Substitutions in a nanobody modelled against YkuD

The target was the putative L,D-transpeptidase YkuD from Bacillus subtilis.

Target sequence: MLTYQVKQGDTLNSIAADFRISTAALLQANPSLQAGLTAGQSIVIPGLPDPYTIPYHIAVSIGAKTLTLSLNNRVMKTYPIAVGKILTQTPTGEFYIINRQRNPGGPFGAYWLSLSKQHYGIHGTNNPASIGKAVSKGCIRMHNKDVIELASIVPNGTRVTINR

Starting nanobody, numbered sequentially along the chain: QWQLVESGGGLVQAGGSLRLSCTASGFTESIDLMGWYRQTAGNEREWVAFIYTDGTTWYADSVKGRFTISRDNAKNTVYLQMNSLKPEDTAVYYCAATSEGWGPSEQYWGQGTPVTVSS

The two are predicted to dock like this:
């Protein structure tokens, strides 16, 4: 199962929101959390595999507006993306793909992949002119063919690193 | 409490027109997308058209050129003008309100307004 390192400023509620699980499910998987939450503590996120068993890694460059997929540390593909506007920038840090929805349509295009940050995801678009620009409210947009391919390759639990 | 109030559905002959409207009120969260899905019996809801608060529009291929989505920001109302209607446009049309970052599972829905297009 995925093990998450608690960061300074995290709460039980914020971790539960980020991983789209209930606080009850989080407490059931981690009985020691009833005594409190400590930065640096390792906790188990139920329903996700151990990311270190997954040979894929996703690297996002906000500045380059690219998403790079690697297998065993070798670059497989680099995709163009849209990222957040100046006022709603895409968050930097280390995340995981935690759930998905195939063919949601509308503003989400052909696929939606949730990141382990509340209100952020990787998704398709029906506005391909936006790709390559800083125009979203923080989500990572991909061409529909690209996000379909990405979703077919990487499982839930895949690590996502987002840098400037 | 939030509301999405739909109107404008009905019966129309093929080749005809209808105008749907949806008025949003009472949302405490930032809603930046409104639009329409439709559903036939036994099938999943399919998206039809969406519009951002800045006026950017998106259309499903099946309705492009026939349907026009617009909004009146002063009234918090979104309209779907449906022209050149076909029998395959028969469905229950649902207003949806959302934000890009919420994902597809966190949308607000109206009650639906039925549209029937007779041949």
């Amino acid at each position: 199962m995925l093990t998450y390192q608690v960061k300074q400023g995290d709460t039980l509620n914020s971790i539960a929101a980020d991983f789209r699980i209930s606080t009850a499910a989080l407490l059931q998987a981690n009985p020691s959390l009833q005594a409190g939450l400590t930065a640096g503590q390792s906790i188990v996120i139920p329903g996700l595999p151990d990311p270190y068993t997954i040979p894929y890694h996703i690297a996002v460059s906000i500045g380059a507006k690219t998403l790079t997929l690697s297998l065993n540390n070798r670059v497989m593909k680099t995709y163009p993306i849209a990222v957040g506007k100046i006022l709603t920038q895409t968050p930097t840090g280390e995340f995981y793909i935690i759930n998905r929805q195939r063919n949601p349509g509308g503003p989400f295009g052909a696929y939606w992949l949730s990141l382990s940050k509340q209100h952020y995801g990787i998704h398709g678009t029906n506005n391909p002119a936006s790709i390559g620009k800083a125009v979203s409210k923080g989500c990572i947009r991909m061409h529909n063919k690209d996000v379909i391919e990405l979703a077919s390759i990487v499982p839930n639990g895949t690590r996502v690193t987002i840098n400037r | 409490q939030w509301q999405l109030v739909e109107s404008g559905g009905g019966l129309v002959q093929a080749g005809g027109s209808l105008r749907l409207s949806c008025t949003a009120s009472g949302f405490t969260e930032s809603i930046d997308l409104m639009g329409w899905y439709r559903q036939t019996a036994g099938n999943e809801r399919e998206w039809v058209a969406f519009i951002y608060t800045d006026g950017t529009t998106w259309y499903a291929d099946s309705v492009k050129g026939r349907f026009t989505i617009s909004r009146d920001n002063a009234k918090n109302t979104v309209y779907l003008q449906m022209n050149s209607l076909k029998p395959e446009d028969t469905a229950v049309y649902y207003c949806a309100a959302t934000s890009e970052g919420w994902g597809p599972s966190e949308q607000y829905w109206g009650q639906g307004t039925p549209v029937t297009v007779s041949s």

Nothing was measured in the laboratory, and every structure and outcome was a computational prediction.

The first trial made D54S in CDR2, and predicted binding stayed about level. Neither aspartate nor serine held a steady contact with the target, which probably explained why the charge mattered so little. The starting design remained the template, the best design so far and the basis for the next trial.

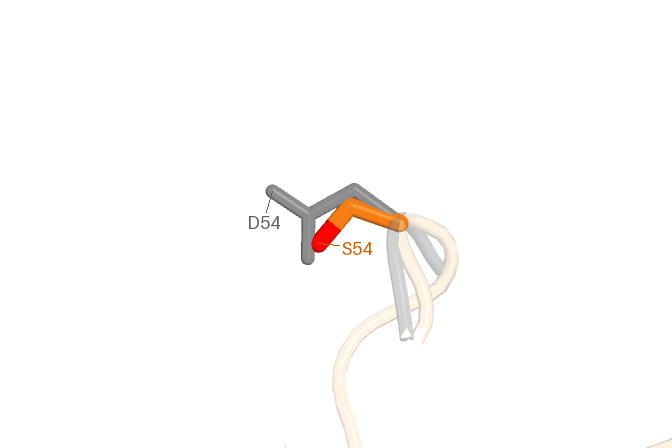
D54S, with the old binder laid onto the new pose, the old side chain gray and the new one orange; target residues, otherwise blue, are too distant to be drawn. The close-ups each come from a single predicted structure, whose polar contacts are dashed; the text goes by what most predictions agree on, which may be fewer bonds.

Against the template, E100L+G101L in CDR3 was predicted to be roughly equivalent. E100 had formed a salt bridge with target R141 and hydrogen bonds to target H123 and the K137 backbone. Leucine could make none of these and, in a shifted pose, lay against target P107, F108 and K137, while L101 only grazed target H119. New nonpolar packing may have offset the lost polar bonds. Neither substitution was kept.

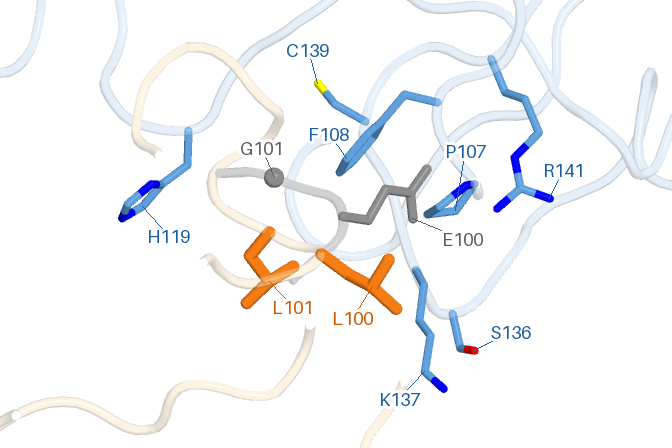
E100L+G101L with target P107, F108, H119, S136, K137, C139 and R141.

When G103L+E106Y was applied to CDR3, the modelled interaction weakened sharply. In the template, G103 had lightly touched target F108 and W112, and E106 had brushed target H119. The variant could not be placed reliably on the target, so its contacts offered no explanation and neither substitution could be blamed alone. The pair was discarded.

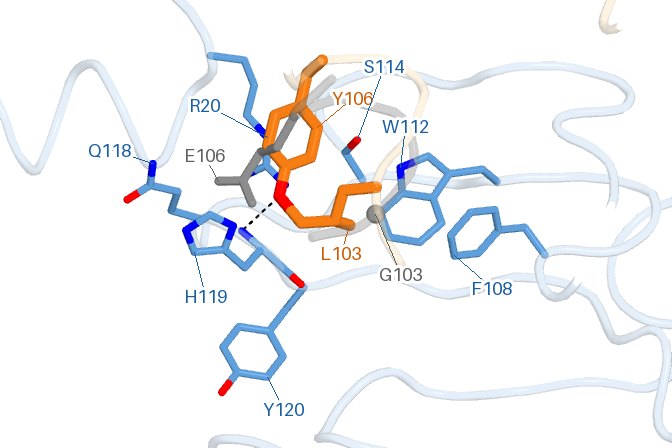
G103L+E106Y, with the old binder laid onto the new pose, beside target R20, F108, W112, S114, Q118, H119 and Y120.

With G101A+P104G in the same loop, predicted binding was reduced. The binder's P104 had rested against target Q101, P104, F108 and W112, whereas G101 had made only marginal contact. Replacing proline with glycine removes a nonpolar ring and loosens the backbone, either of which could have been costly. However, the variant's pose was uncertain and the alanine may also have contributed. The template was unchanged.

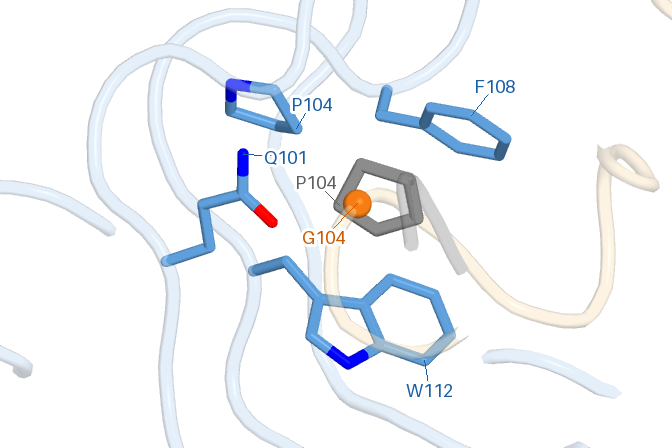
The binder's P104G with target Q101, P104, F108 and W112.

In the modelled complex, G103D alone was an affinity-reducing change and was not kept. Where glycine had scarcely met the target, aspartate formed a salt bridge with target R20 and hydrogen bonds to target W112 and S114. The pose shifted, however, and binder D32 and L33 lost their respective contacts with target K137 and P107. Accommodating a side chain here seemed to cost more than the new bonds returned.

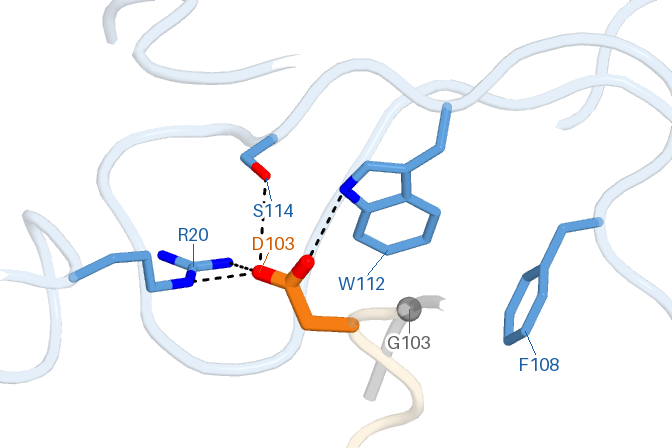
G103D with target R20, F108, W112 and S114.

The W102M variant, also in CDR3, was predicted to bind worse. Tryptophan had packed against target H119, while methionine found no lasting partner. A broad, rigid indole probably suited the histidine ring better than a flexible chain did, and W102 was retained.

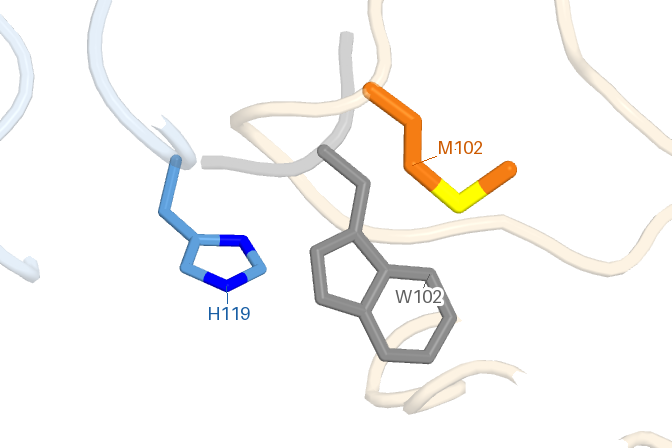
W102M with target H119.

Making S105T in CDR3 raised predicted binding. Serine had only skimmed target Q101, but threonine packed against target N99 and hydrogen-bonded to target S114. Elsewhere, binder L33, W47 and F50 gained contacts with target F108, P104 and G105, respectively. Threonine keeps the hydroxyl and adds a methyl group, which may have supplied packing against these strand residues while orienting the hydrogen bond. This variant became the template.

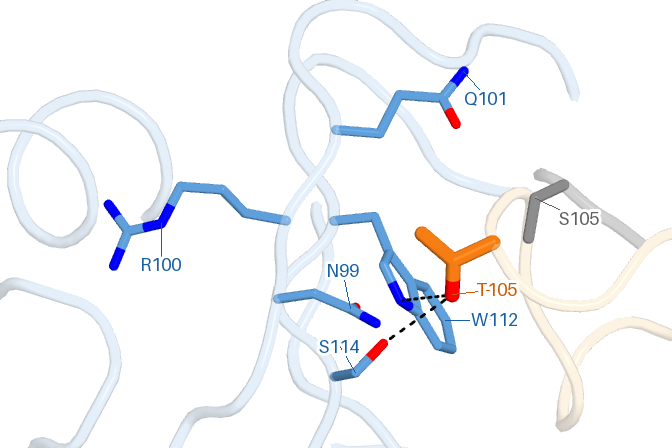
S105T with target N99, R100, Q101, W112 and S114.

Compared with the new template, Q107R in CDR3 was about equal in predicted affinity. Glutamine had made no steady contact, and the longer arginine reached target Q101 with a hydrogen bond. The bond between binder T105 and target S114 disappeared, so gain and loss may have cancelled. The template stayed as it was.

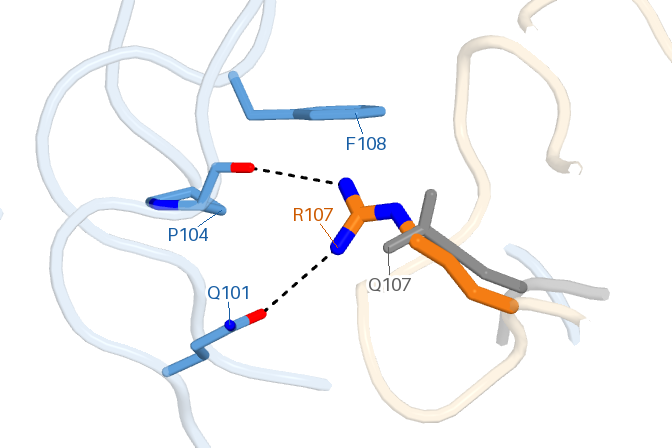
Q107R with target Q101, P104 and F108.

When Y52R was introduced into CDR2, the computed interaction strengthened. In the template, tyrosine had packed against and hydrogen-bonded to target K137, whereas arginine merely brushed target P107. Framework residue E44 of the binder gained a salt bridge with target R102, and binder F50 lost its packing on target G105 and G106. The local contacts did not explain the improvement. Y52R was carried forward with S105T.

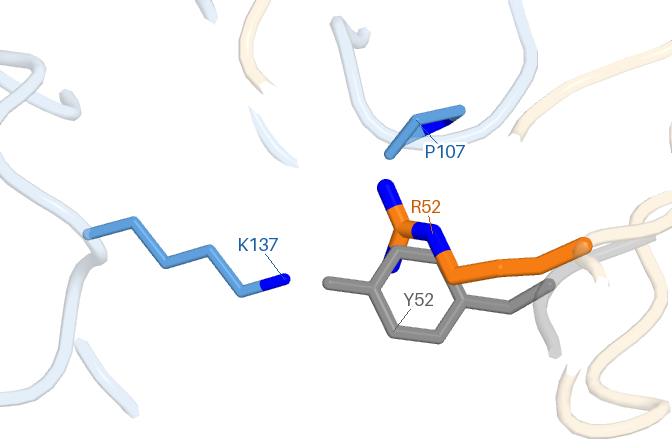
Y52R with target P107 and K137.

With G103F applied to CDR3, expected binding was greatly reduced. Unlike glycine, phenylalanine packed against target Q101, P104, F108 and W112, but the pose moved and the binder's W47 and P104 both lost contact with target P104. The ring appeared to compete for the surface used by the binder's own proline. Since aspartate, and leucine in a pair, had also fared badly, this position probably needed the small size or backbone freedom of glycine, which was retained.

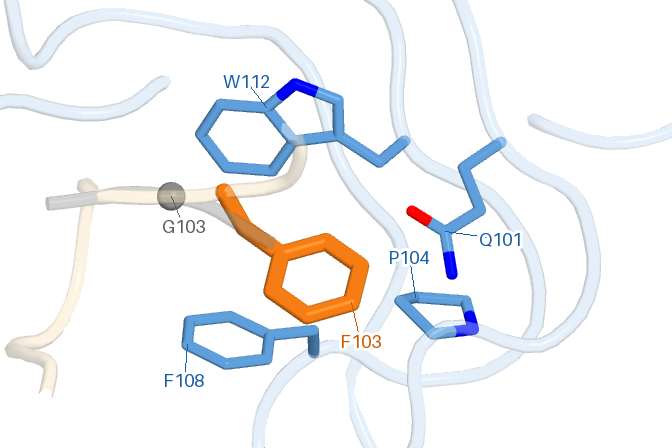
G103F with target Q101, P104, F108 and W112.

For the modelled complex, T105S+E106D in CDR3 was an affinity-reducing change. Serine kept the hydrogen bond to target S114 and added one to target R20, but lacked threonine's packing on target N99. Aspartate, like glutamate before it, engaged target R20 and H119, although binder W102 lost its own hydrogen bond to that histidine. Either the missing methyl group or the shorter acid could have been responsible, and both were set aside.

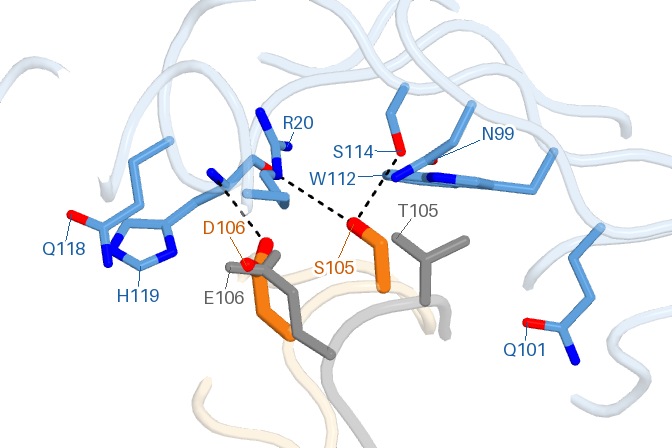
T105S+E106D with target R20, N99, Q101, W112, S114, Q118 and H119.

The Q107R variant, made again on a template that now carried Y52R, was predicted to bind slightly better. Glutamine had just reached target Q101, while arginine hydrogen-bonded to the backbone of target P104. This time the bond from binder T105 to target S114 survived, which may account for the small difference between the two backgrounds. Q107R joined the template.

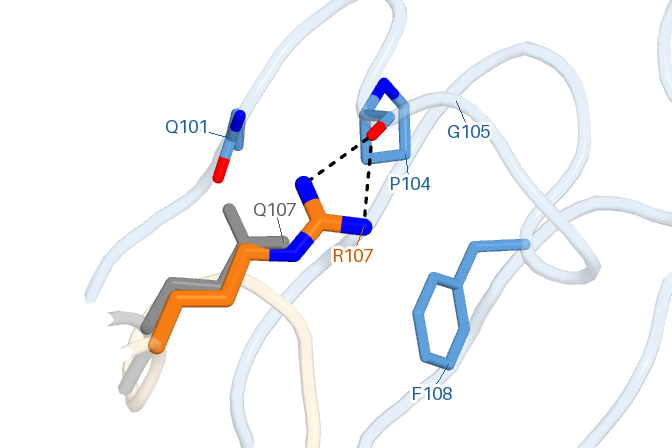
Q107R with target Q101, P104, G105 and F108.

Making T98I+S99M near the start of CDR3 increased predicted binding. Neither original residue had held a steady contact. I98 now packed against target F108, binder L33 regained its contact with the same ring, and binder R107 moved its hydrogen bond to target Q101. M99 had no consistent partner. A more hydrophobic setting for target F108 was a plausible cause, though an indirect effect of methionine could not be excluded. Both substitutions were carried forward.

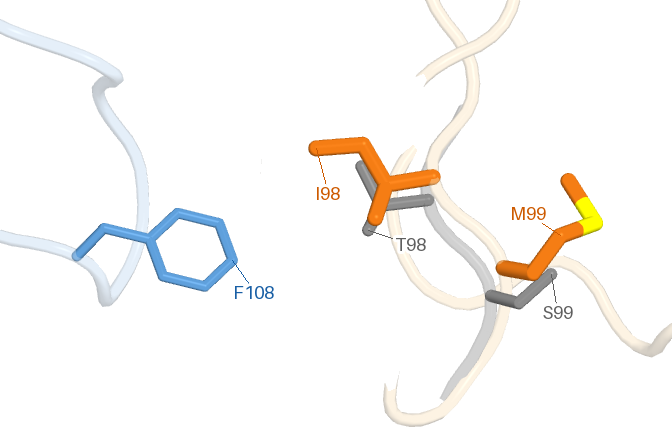
T98I+S99M with target F108.

Relative to that template, W58D in CDR2 gave weaker predicted binding. Tryptophan had covered target G106 and P107. Aspartate still touched the glycine and gained a hydrogen bond to target N126, but no longer met the proline. Aromatic faces pack well against proline rings, and a small charged group was probably a poor replacement despite contacts gained elsewhere. W58 was kept.

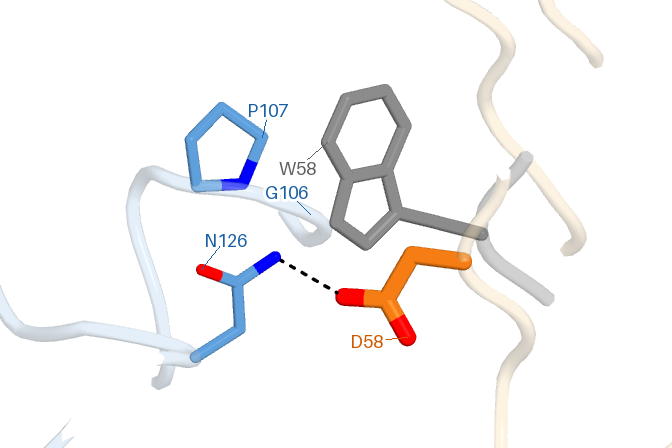
W58D with target G106, P107 and N126.

When E106D was applied alone in CDR3, the predicted interaction weakened. Glutamate had packed against and hydrogen-bonded to target H119. Aspartate did the same and added both a bond to that residue's backbone and a salt bridge with target R20, so the contacts did not account for the decline. The result did suggest that the shorter acid had contributed to the loss with T105S+E106D. The template kept E106.

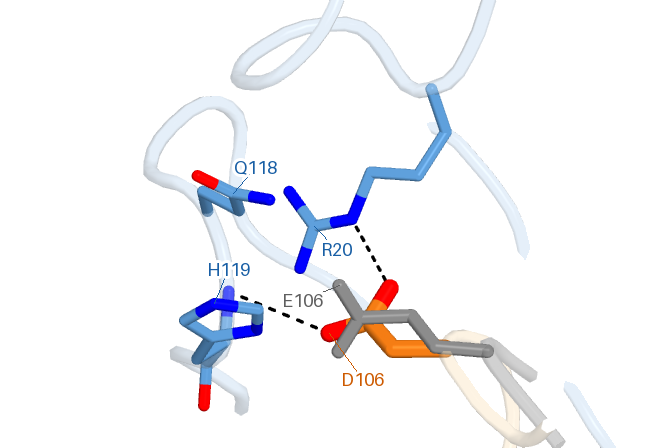
E106D with target R20, Q118 and H119.

With P104W in the binder's CDR3, computed binding fell steeply, and the substitution was rejected. Proline had sat against target P104, F108 and W112. Tryptophan touched the same residues as well as target Q101, but binder T105 lost its hold on target N99 and S114, and binder E106 lost its hydrogen bond to target H119. Binder R52 also came close to the like charge of target K137. The bulky indole probably pushed neighbouring loop residues out of place.

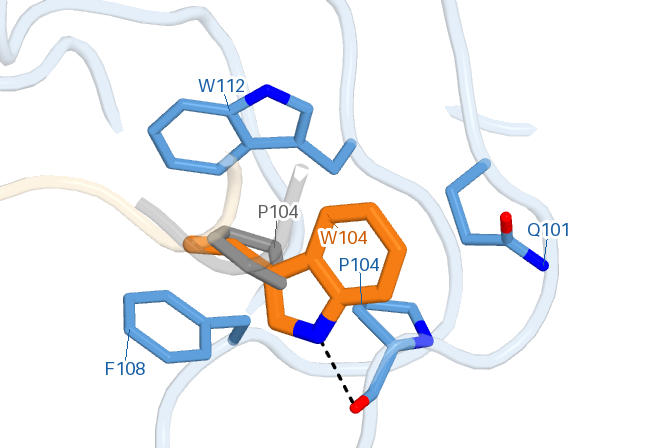
The binder's P104W with target Q101, P104, F108 and W112.

The best design overall carried Y52R+T98I+S99M+S105T+Q107R. It was predicted to bind far better than the starting nanobody, and its interface was modelled with confidence.

Final sequence: QWQLVESGGGLVQAGGSLRLSCTASGFTESIDLMGWYRQTAGNEREWVAFIRTDGTTWYADSVKGRFTISRDNAKNTVYLQMNSLKPEDTAVYYCAAIMEGWGPTERYWGQGTPVTVSS

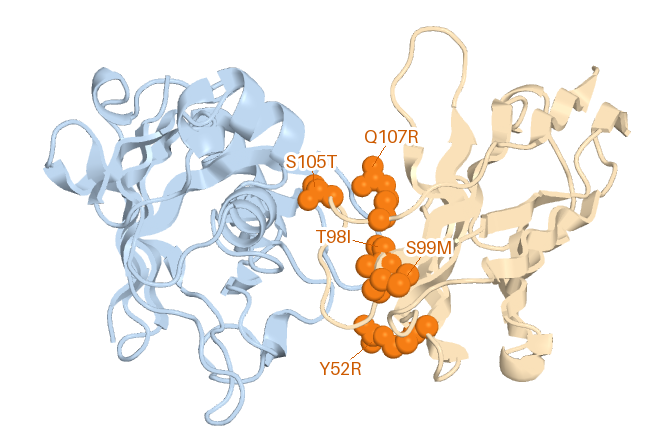
The whole final complex, with the target pale blue, the binder pale orange and the side chains that differ from the start as orange spheres.

The predictions favored a binder that covered the target loop from P104 to F108 with nonpolar and aromatic side chains. Binder L33 and I98 met target F108, although I98 was only tested together with M99. Binder W47, F50 and W58 lined the preceding prolines and glycines, and the binder's compact P104 fitted against target P104, F108 and W112. Around this patch, the preferred side chains could form hydrogen bonds: threonine at binder position 105 for target N99 and S114, tryptophan at 102 and glutamate at 106 for target H119, and Y37 and R107 for target Q101. The benefit of R107 was slight and depended on the background, while arginine at 52 was favored without a clear structural reason.

The predictions disfavored adding a side chain at binder G103, replacing binder P104 with tryptophan or (in a paired trial) glycine, giving up the indole at 58 or 102, and shortening E106. Extra contacts at a substituted residue were a poor guide by themselves, since several variants gained them while disturbing the surrounding interface and were predicted to bind worse.